# Mutating a minibinder against an Artemisia annua protein

The target is the reverse transcriptase domain, reverse transcriptase zinc-binding domain protein of Artemisia annua, possibly just one domain of it.

Target sequence: MDIIQPLAYVPTRWVKVVPIKINIFGWRVCLDKLPTRLELSLRGIDITSILCPLCSIAVESSSHLLFSCHVARLLTLKVARWWDLEVNIFNSYGDWLIWFNNTRLPLKLKEILEGTYYVMWWAIWHFRNQVVFGANHPRLDLLFDDIVRLSYSWCSNRCKIKFDWNSWLKCPSLLLL

Starting binder: SIDFFFFFYEMDDDEIYRALRKLAKDTDSPTAKRVYRFYKKLRNGDFDDFDEDDFDLFLFFIT

Modelled complex:
């Protein structure tokens, strides 16, 4: 194994169309800094299970929770159909980043698309926390609608291009038309 | 710690900023001041001086 670059100096991505807290979450995903059950176990924290709390059949790594898990797969499919993009399978942030960098959209829409994925990952993490720590059972069938609504609320108030709810709900890839 | 999880998820950027500023002021803690300054830099659009140690401290503080 060749170690060419230390990670002490990693360029950060910043998506202007979403809040600071969502960008911080994007950095946590990029840098693999989520306290998943696998990560807690590796730090020596005594936990009863390292299985994903959403599916119970695979170890909860960040790659599993946000990309490979059937919950993440379902939401990724719904986002792709909503944006009218080809359906793709991602097994990691790295897979997603390669795909994202090669996706052909106007730069303004591409920034909004990146923000949308950050919102989706944040929503999955919040849903997972509600399953693990929450008093009530969160509803998976509402999660995509929450993603659409939250991303609209944040992007429409922060983006130079103007768009309304109906155009957003229908297909964000068409916002510049 | 579970209460911090849910409160931070519900807070907007300005609420987080004011909470961190108040904590740094009220405690006079070097750690709280470091966390506050990290967040303030992001709020001001200063991303070029990313420091992973500051980021790790921020994450530890809010988790």

All structures and binding changes here are computed predictions, not measurements.

## Y9V, E52Q and F55M

Binder Y9 lies against target W122 and H126 and hydrogen-bonds to W125 and N129. E52 forms a salt bridge with target K33, and F55 covers W27, R28, L31 and K33.

Predicted binding goes down sharply, so the starting design remains the reference. V9 retains only target W122 and a backbone hydrogen bond to K21, Q52 loses the salt bridge, and M55 keeps just W27. Removing two aromatic rings and a charge probably costs too much contact.

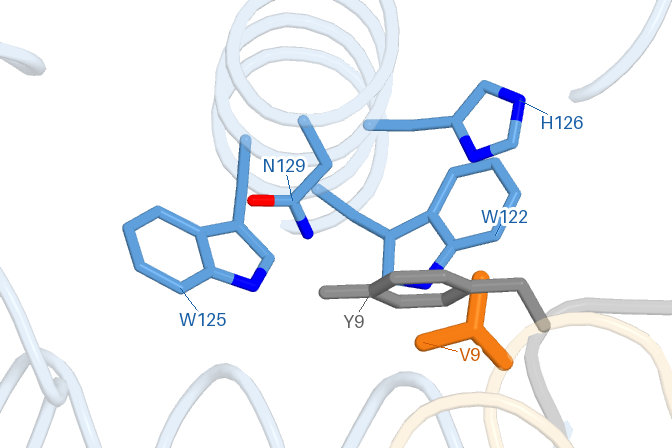
Y9V near target W122, W125, H126 and N129, with the old side chain gray, the new one orange and target residues blue. These views use one predicted model apiece and draw its polar contacts as dashes; the text follows the consensus of the predictions, so the two can differ.

## I2V, E10Y and D13Q

Binder I2 touches target F133, and E10 grazes K21. D13, in helix 2, hydrogen-bonds to the backbone of target I20 and K21.

The predicted outcome is a large loss of affinity, with no reliable binding pose. Aspartate is well suited to accepting backbone hydrogen bonds, so longer, neutral glutamine is a plausible culprit, though unproven.

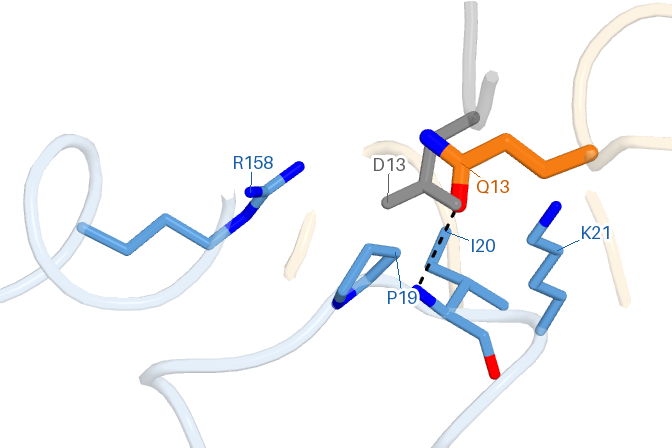
D13Q with target P19, I20, K21 and R158.

## E52D and F60L

Both positions lie in binder helix 4, where E52 pairs with target K33 and F60 has no consistent partner.

Once these mutations are introduced, the modelled interaction weakens greatly. Neither new residue holds the target, and binder F55 loses target R28. In this pose, the shorter aspartate may fall short of K33.

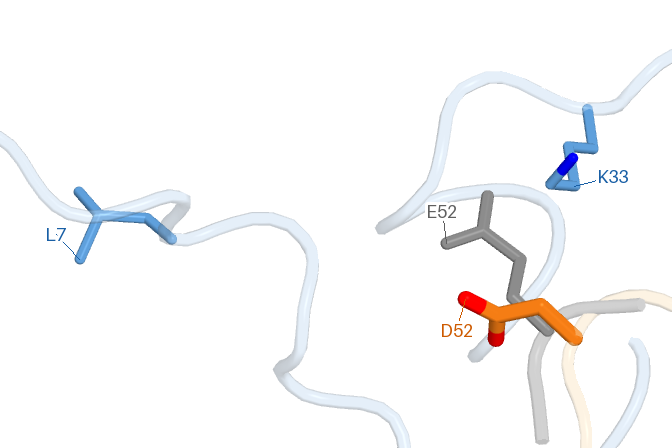
E52D with target L7 and K33.

## F6M, F55L and F58Y

Binder F6 rests on target Q130 and F133, F55 on the patch around W27, and F58 on I24.

The prediction marks this variant as affinity-reducing. M6 only brushes target Q130, L55 gives up R28 and L31, and Y58 keeps I24. The flat rings at 6 and 55 probably cover surface that their replacements cannot.

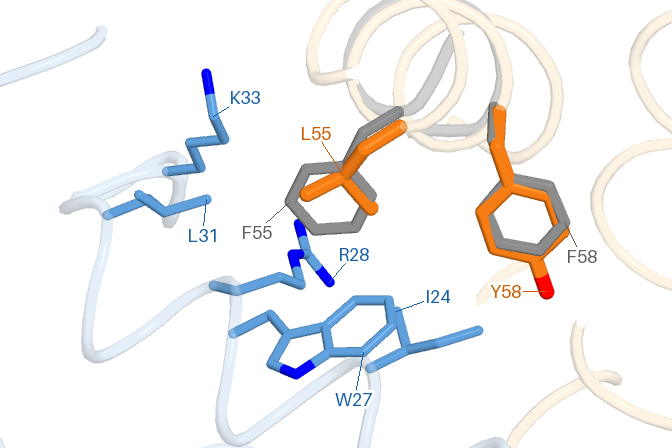
F55L and F58Y with target I24, W27, R28, L31 and K33.

## F6M, I16L and Y39I

F6 is changed again, alongside binder I16, which touches target K21, and Y39, which touches I20 and I24.

Predicted binding falls steeply, and no trustworthy pose emerges. All three replacements are hydrophobic, which suggests that shape matters as well as greasiness.

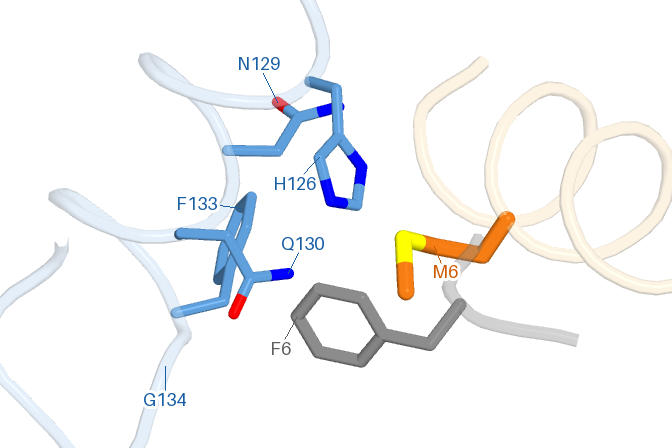
F6M with target H126, N129, Q130, F133 and G134.

## F5R and T63S

Binder F5, in helix 1, skims target N129, while the terminal T63 skims R28.

The predicted outcome is a gain of affinity, and this variant becomes the reference. Neither new residue makes a lasting target contact, so the contacts do not explain the gain.

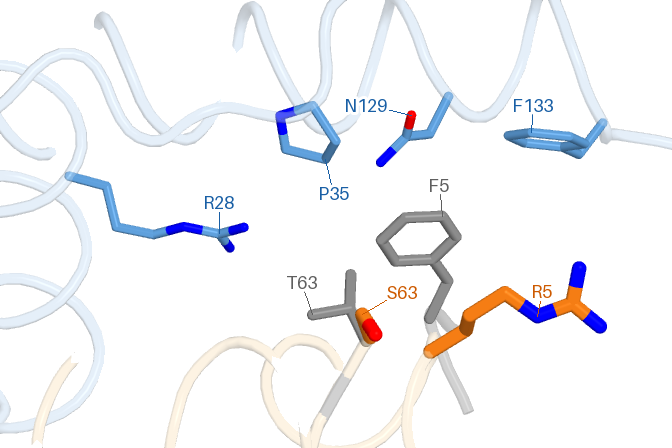
F5R and T63S with target R28, P35, N129 and F133.

## D13F and F55L

Binder D13 holds the backbone of target I20 and K21, and F55 covers W27 and its neighbors.

With both replaced, the modelled interaction weakens greatly and the pose becomes uncertain. Phenylalanine cannot supply aspartate's hydrogen bonds, and leucine has already shown reduced coverage at 55, so either could contribute.

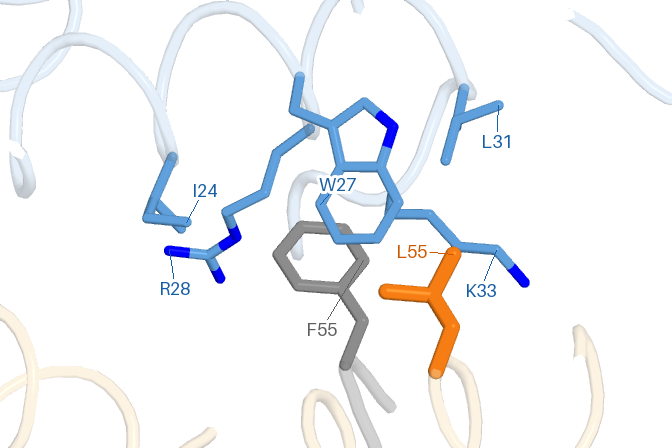
F55L with target I24, W27, R28, L31 and K33.

## E10G, I16Y and K22R

Of these binder residues, only I16 consistently meets the target, at K21.

The set is predicted to be strongly affinity-reducing. None of the new residues engages the target, and binder Y9, Y39 and E52 lose target H126, I24 and K33, respectively. A bulky ring at 16 may disturb how the helices sit.

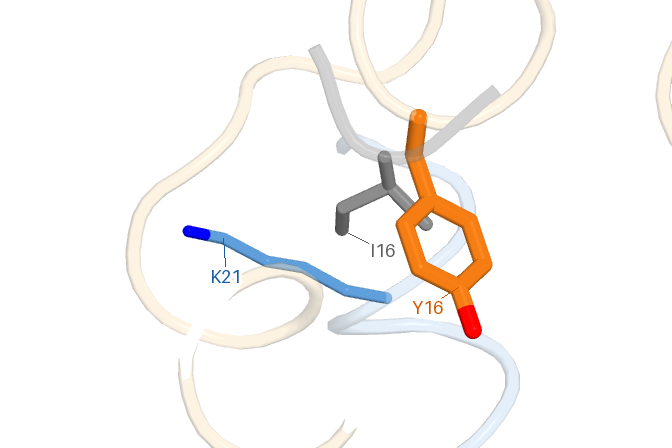
I16Y with target K21.

## E10G, E52D and F60L

Binder E10 and F60 lack regular partners, whereas E52 bridges to target K33.

Predicted binding goes down sharply. G10 grazes target K21, L60 remains unengaged, and D52 trades its salt bridge for a faint touch on A8. The broken charge pair is again a likely contributor.

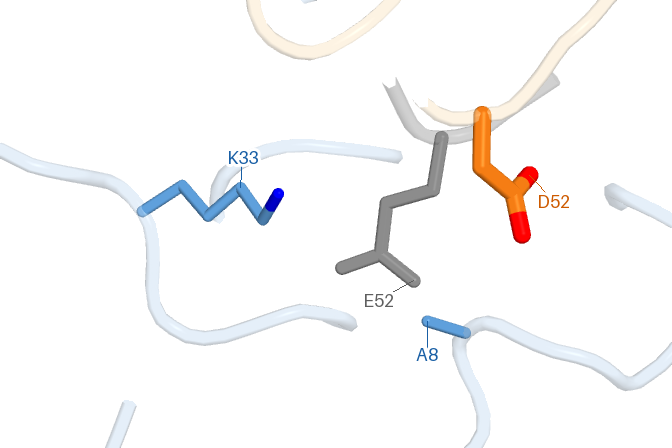
E52D with target A8 and K33.

## I16Y, L23I and E52D

Binder I16 and E52 meet target K21 and K33, respectively, while L23 in helix 2 has no stable contact.

The predicted outcome is a large loss of affinity. The binder shifts, both lysine contacts vanish, and binder Y9, Y39 and F55 also shed contacts. Y16 and D52 each seem to fit this arrangement poorly.

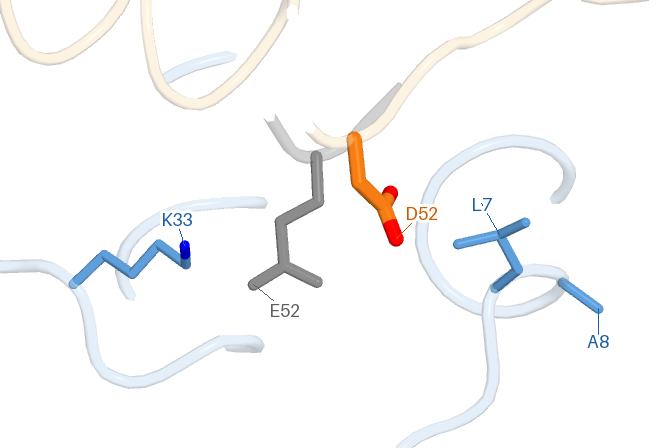
E52D with target L7, A8 and K33.

## M11R, F58H and L59Y

Binder M11 makes a backbone hydrogen bond to target K21. F58 leans on target I24, and L59 on R28 and K33.

Once all three change, the modelled interaction weakens greatly. In a shifted pose, R11 keeps the backbone bond, H58 moves to target W27 and hydrogen-bonds to R28, and Y59 disengages. New polar contacts, including binder E10 with target R149, apparently cannot repay the lost hydrophobic packing.

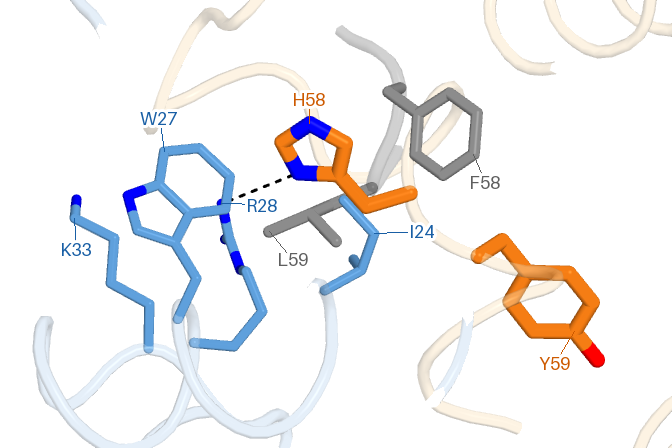
F58H and L59Y with target I24, W27, R28 and K33.

## S1L, E10G and D51T

These three binder loop residues have no persistent target contacts.

The combination is predicted to be affinity-enhancing and becomes the reference. L1 stays free, G10 lightly touches target K21, L150 and W154, and T51 grazes the target's Y9. The pose shifts: binder F6 gains target Q130 and G134, and binder Y9 gains a backbone hydrogen bond to W122, although D13 loses its bond to K21.

Glycine may let the loop settle closer. However, E10G also appears in two earlier losing variants, so it cannot take the credit alone.

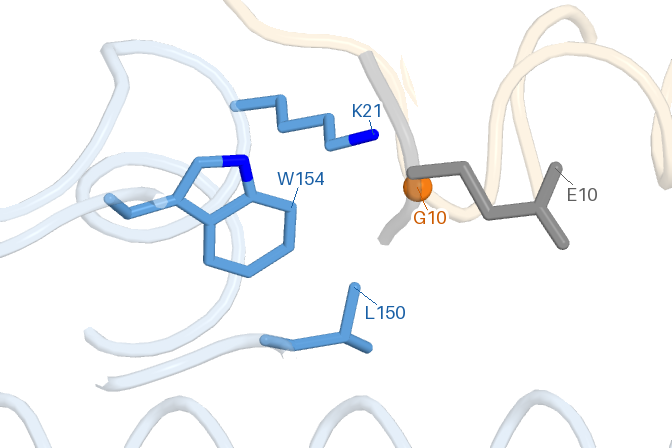
E10G with target K21, L150 and W154, the old binder laid onto the new pose.

## F58Y and S63I

In this reference, binder F58 contacts target K21 and I24. S63 touches target W122 and hydrogen-bonds to W125 and, through backbone, N129.

Predicted binding drops steeply, with no dependable pose. Isoleucine removes a hydroxyl and adds bulk at a now engaged terminus, a plausible cause, though Y58 may also contribute.

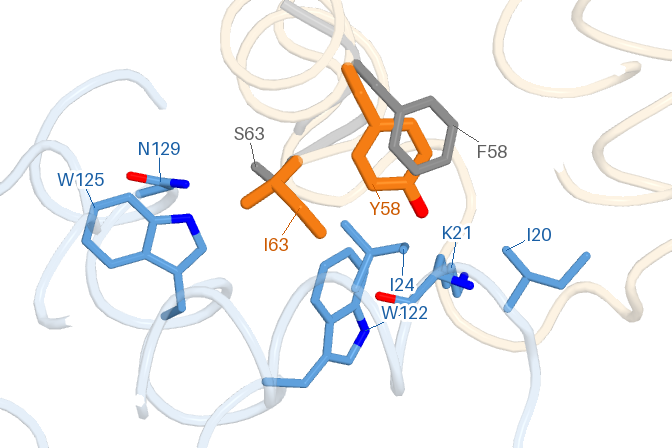
S63I and F58Y with target I20, K21, I24, W122, W125 and N129, the variant laid onto the earlier design's pose.

## F47H, E52V and I62Q

Binder F47 nestles against target V10, P11 and W14. E52 now bridges to both target R28 and K33, and I62 touches K21 and W122.

The predicted outcome is a large loss of affinity. The binder shifts, leaving H47 against target W14 and W27, V52 against V10, and Q62 against P35. Losing the salt bridges while making two hydrophobic contacts polar probably explains the decline.

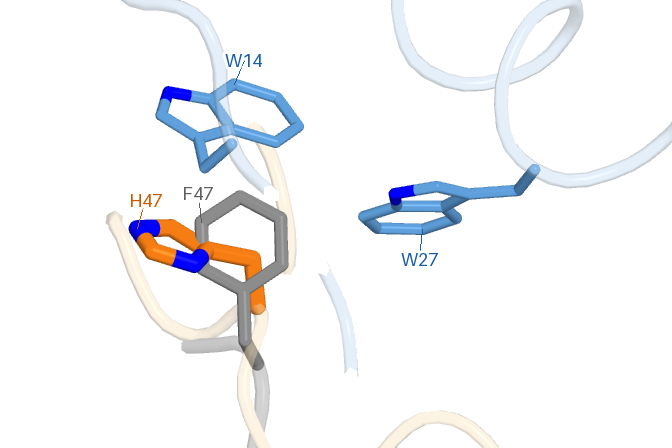
F47H with target W14 and W27, the old binder laid onto the new pose.

## F6Y, Y9R and R43F

Binder F6 fits among target H126, N129, Q130, F133 and G134. Binder Y9 lies against target W122, A123, H126 and L150 and hydrogen-bonds to D146, while R43 touches I20.

After these mutations, the modelled interaction weakens greatly and no pose is convincing. Arginine probably suits the largely hydrophobic site of Y9 poorly, and an added hydroxyl at 6 may crowd its neighbors.

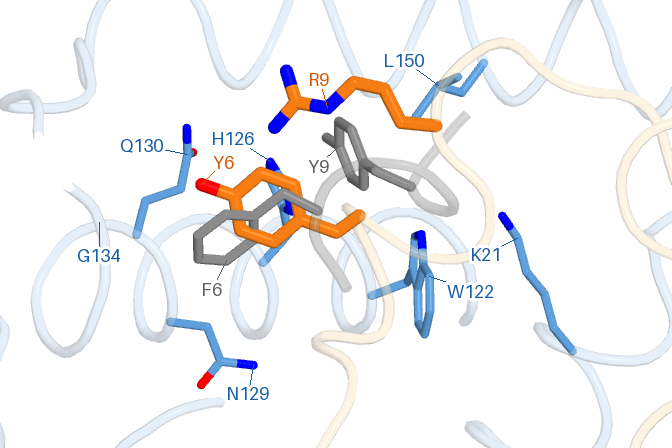
Y9R and F6Y with target K21, W122, H126, N129, Q130, G134 and L150, the variant laid onto the earlier design's pose.

## D12Y and F55V

Binder D12 touches target W154 and forms a salt bridge with R158. F55 covers the target's Y9, I24, W27 and R28.

The pair is predicted to be strongly affinity-reducing, and the binder cannot be placed reliably. Tyrosine removes the charge and valine is much smaller than phenylalanine, so two anchors are probably lost together.

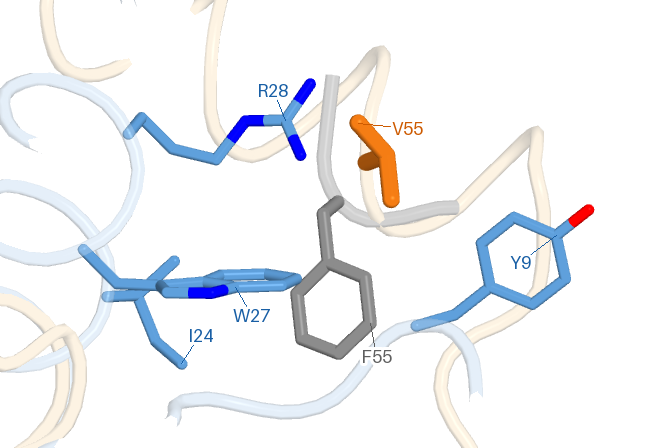
F55V with target Y9, I24, W27 and R28, the variant laid onto the earlier design's pose.

## F7E, L42I and E52D

Binder F7 has no regular partner, L42 touches target I20 and I24, and E52 bridges to R28 and K33.

Predicted binding goes up, making this the reference. E7 stays free, I42 keeps target I24, and D52 retains both salt bridges. Binder F47 gains target I24, D56 gains P35, and L59 adds a backbone hydrogen bond to W125.

Unlike in earlier E52D variants, aspartate reaches its partners, perhaps because the binder has since shifted. Which mutation drives the gain is unresolved.

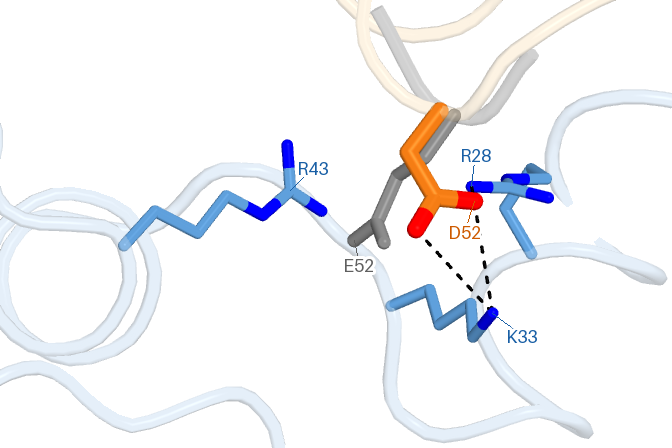
E52D with target R28, K33 and R43, the old binder laid onto the new pose.

## I2P, L57I and F60L

Binder I2 and L57 have no lasting target contacts, but F60 now spans target P35, W125, N129 and F133.

The predicted outcome is a loss of affinity, and the reference stands. P2 and I57 remain unengaged, while L60 keeps only target P35 and W125. Leucine is probably too small to span this site.

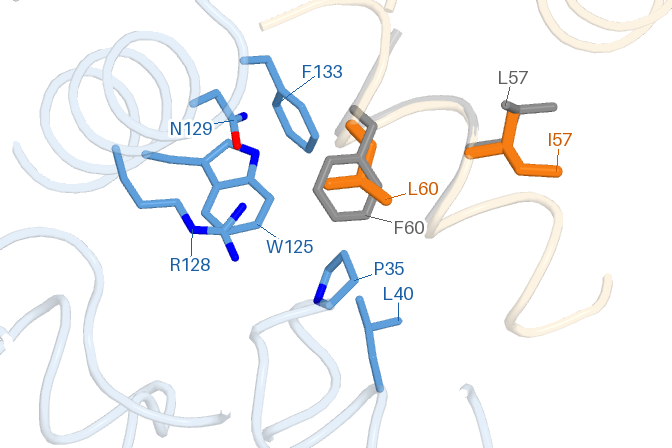
F60L and L57I with target P35, L40, W125, R128, N129 and F133.

## The final design and what the target favors

The best design carries S1L, F5R, F7E, E10G, L42I, D51T, E52D and T63S. It is predicted to bind far better than the start, with a confidently modelled interface.

Final binder: LIDFRFEFYGMDDDEIYRALRKLAKDTDSPTAKRVYRFYKKIRNGDFDDFTDDDFDLFLFFIS

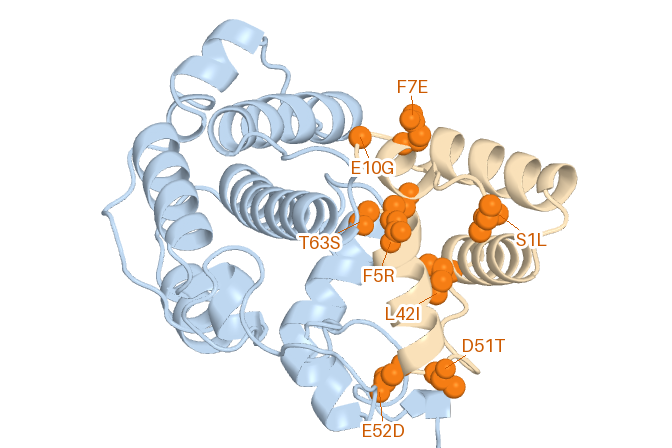
The whole final complex, with the target pale blue, the binder pale orange and side chains that differ from the start as orange spheres.

The predictions favor aromatic anchors on the binder: F6 by target Q130 and F133, Y9 between W122 and D146, F55 over W27 and R28, and F60 across P35, W125 and F133. Hydrophobic I16, I42, F47, F58, L59 and I62 add packing, mostly around target K21, I24 and F25.

They also favor acidic binder residues facing basic target residues: D12 and D13 at R158, D52 at R28 and K33, and D56 at R43. D13 additionally holds the backbone of target I20, and the small, polar S63 hydrogen-bonds to N129. The preferred side-chain length at 52 appears to depend on the pose.

The predictions argue against shrinking the aromatic anchors, neutralizing the bridging acids, or adding bulk at binder positions 16 and 63. Gains come from variants that mostly alter peripheral residues and preserve the anchors. Because every variant combines mutations, each single-position preference remains an inference.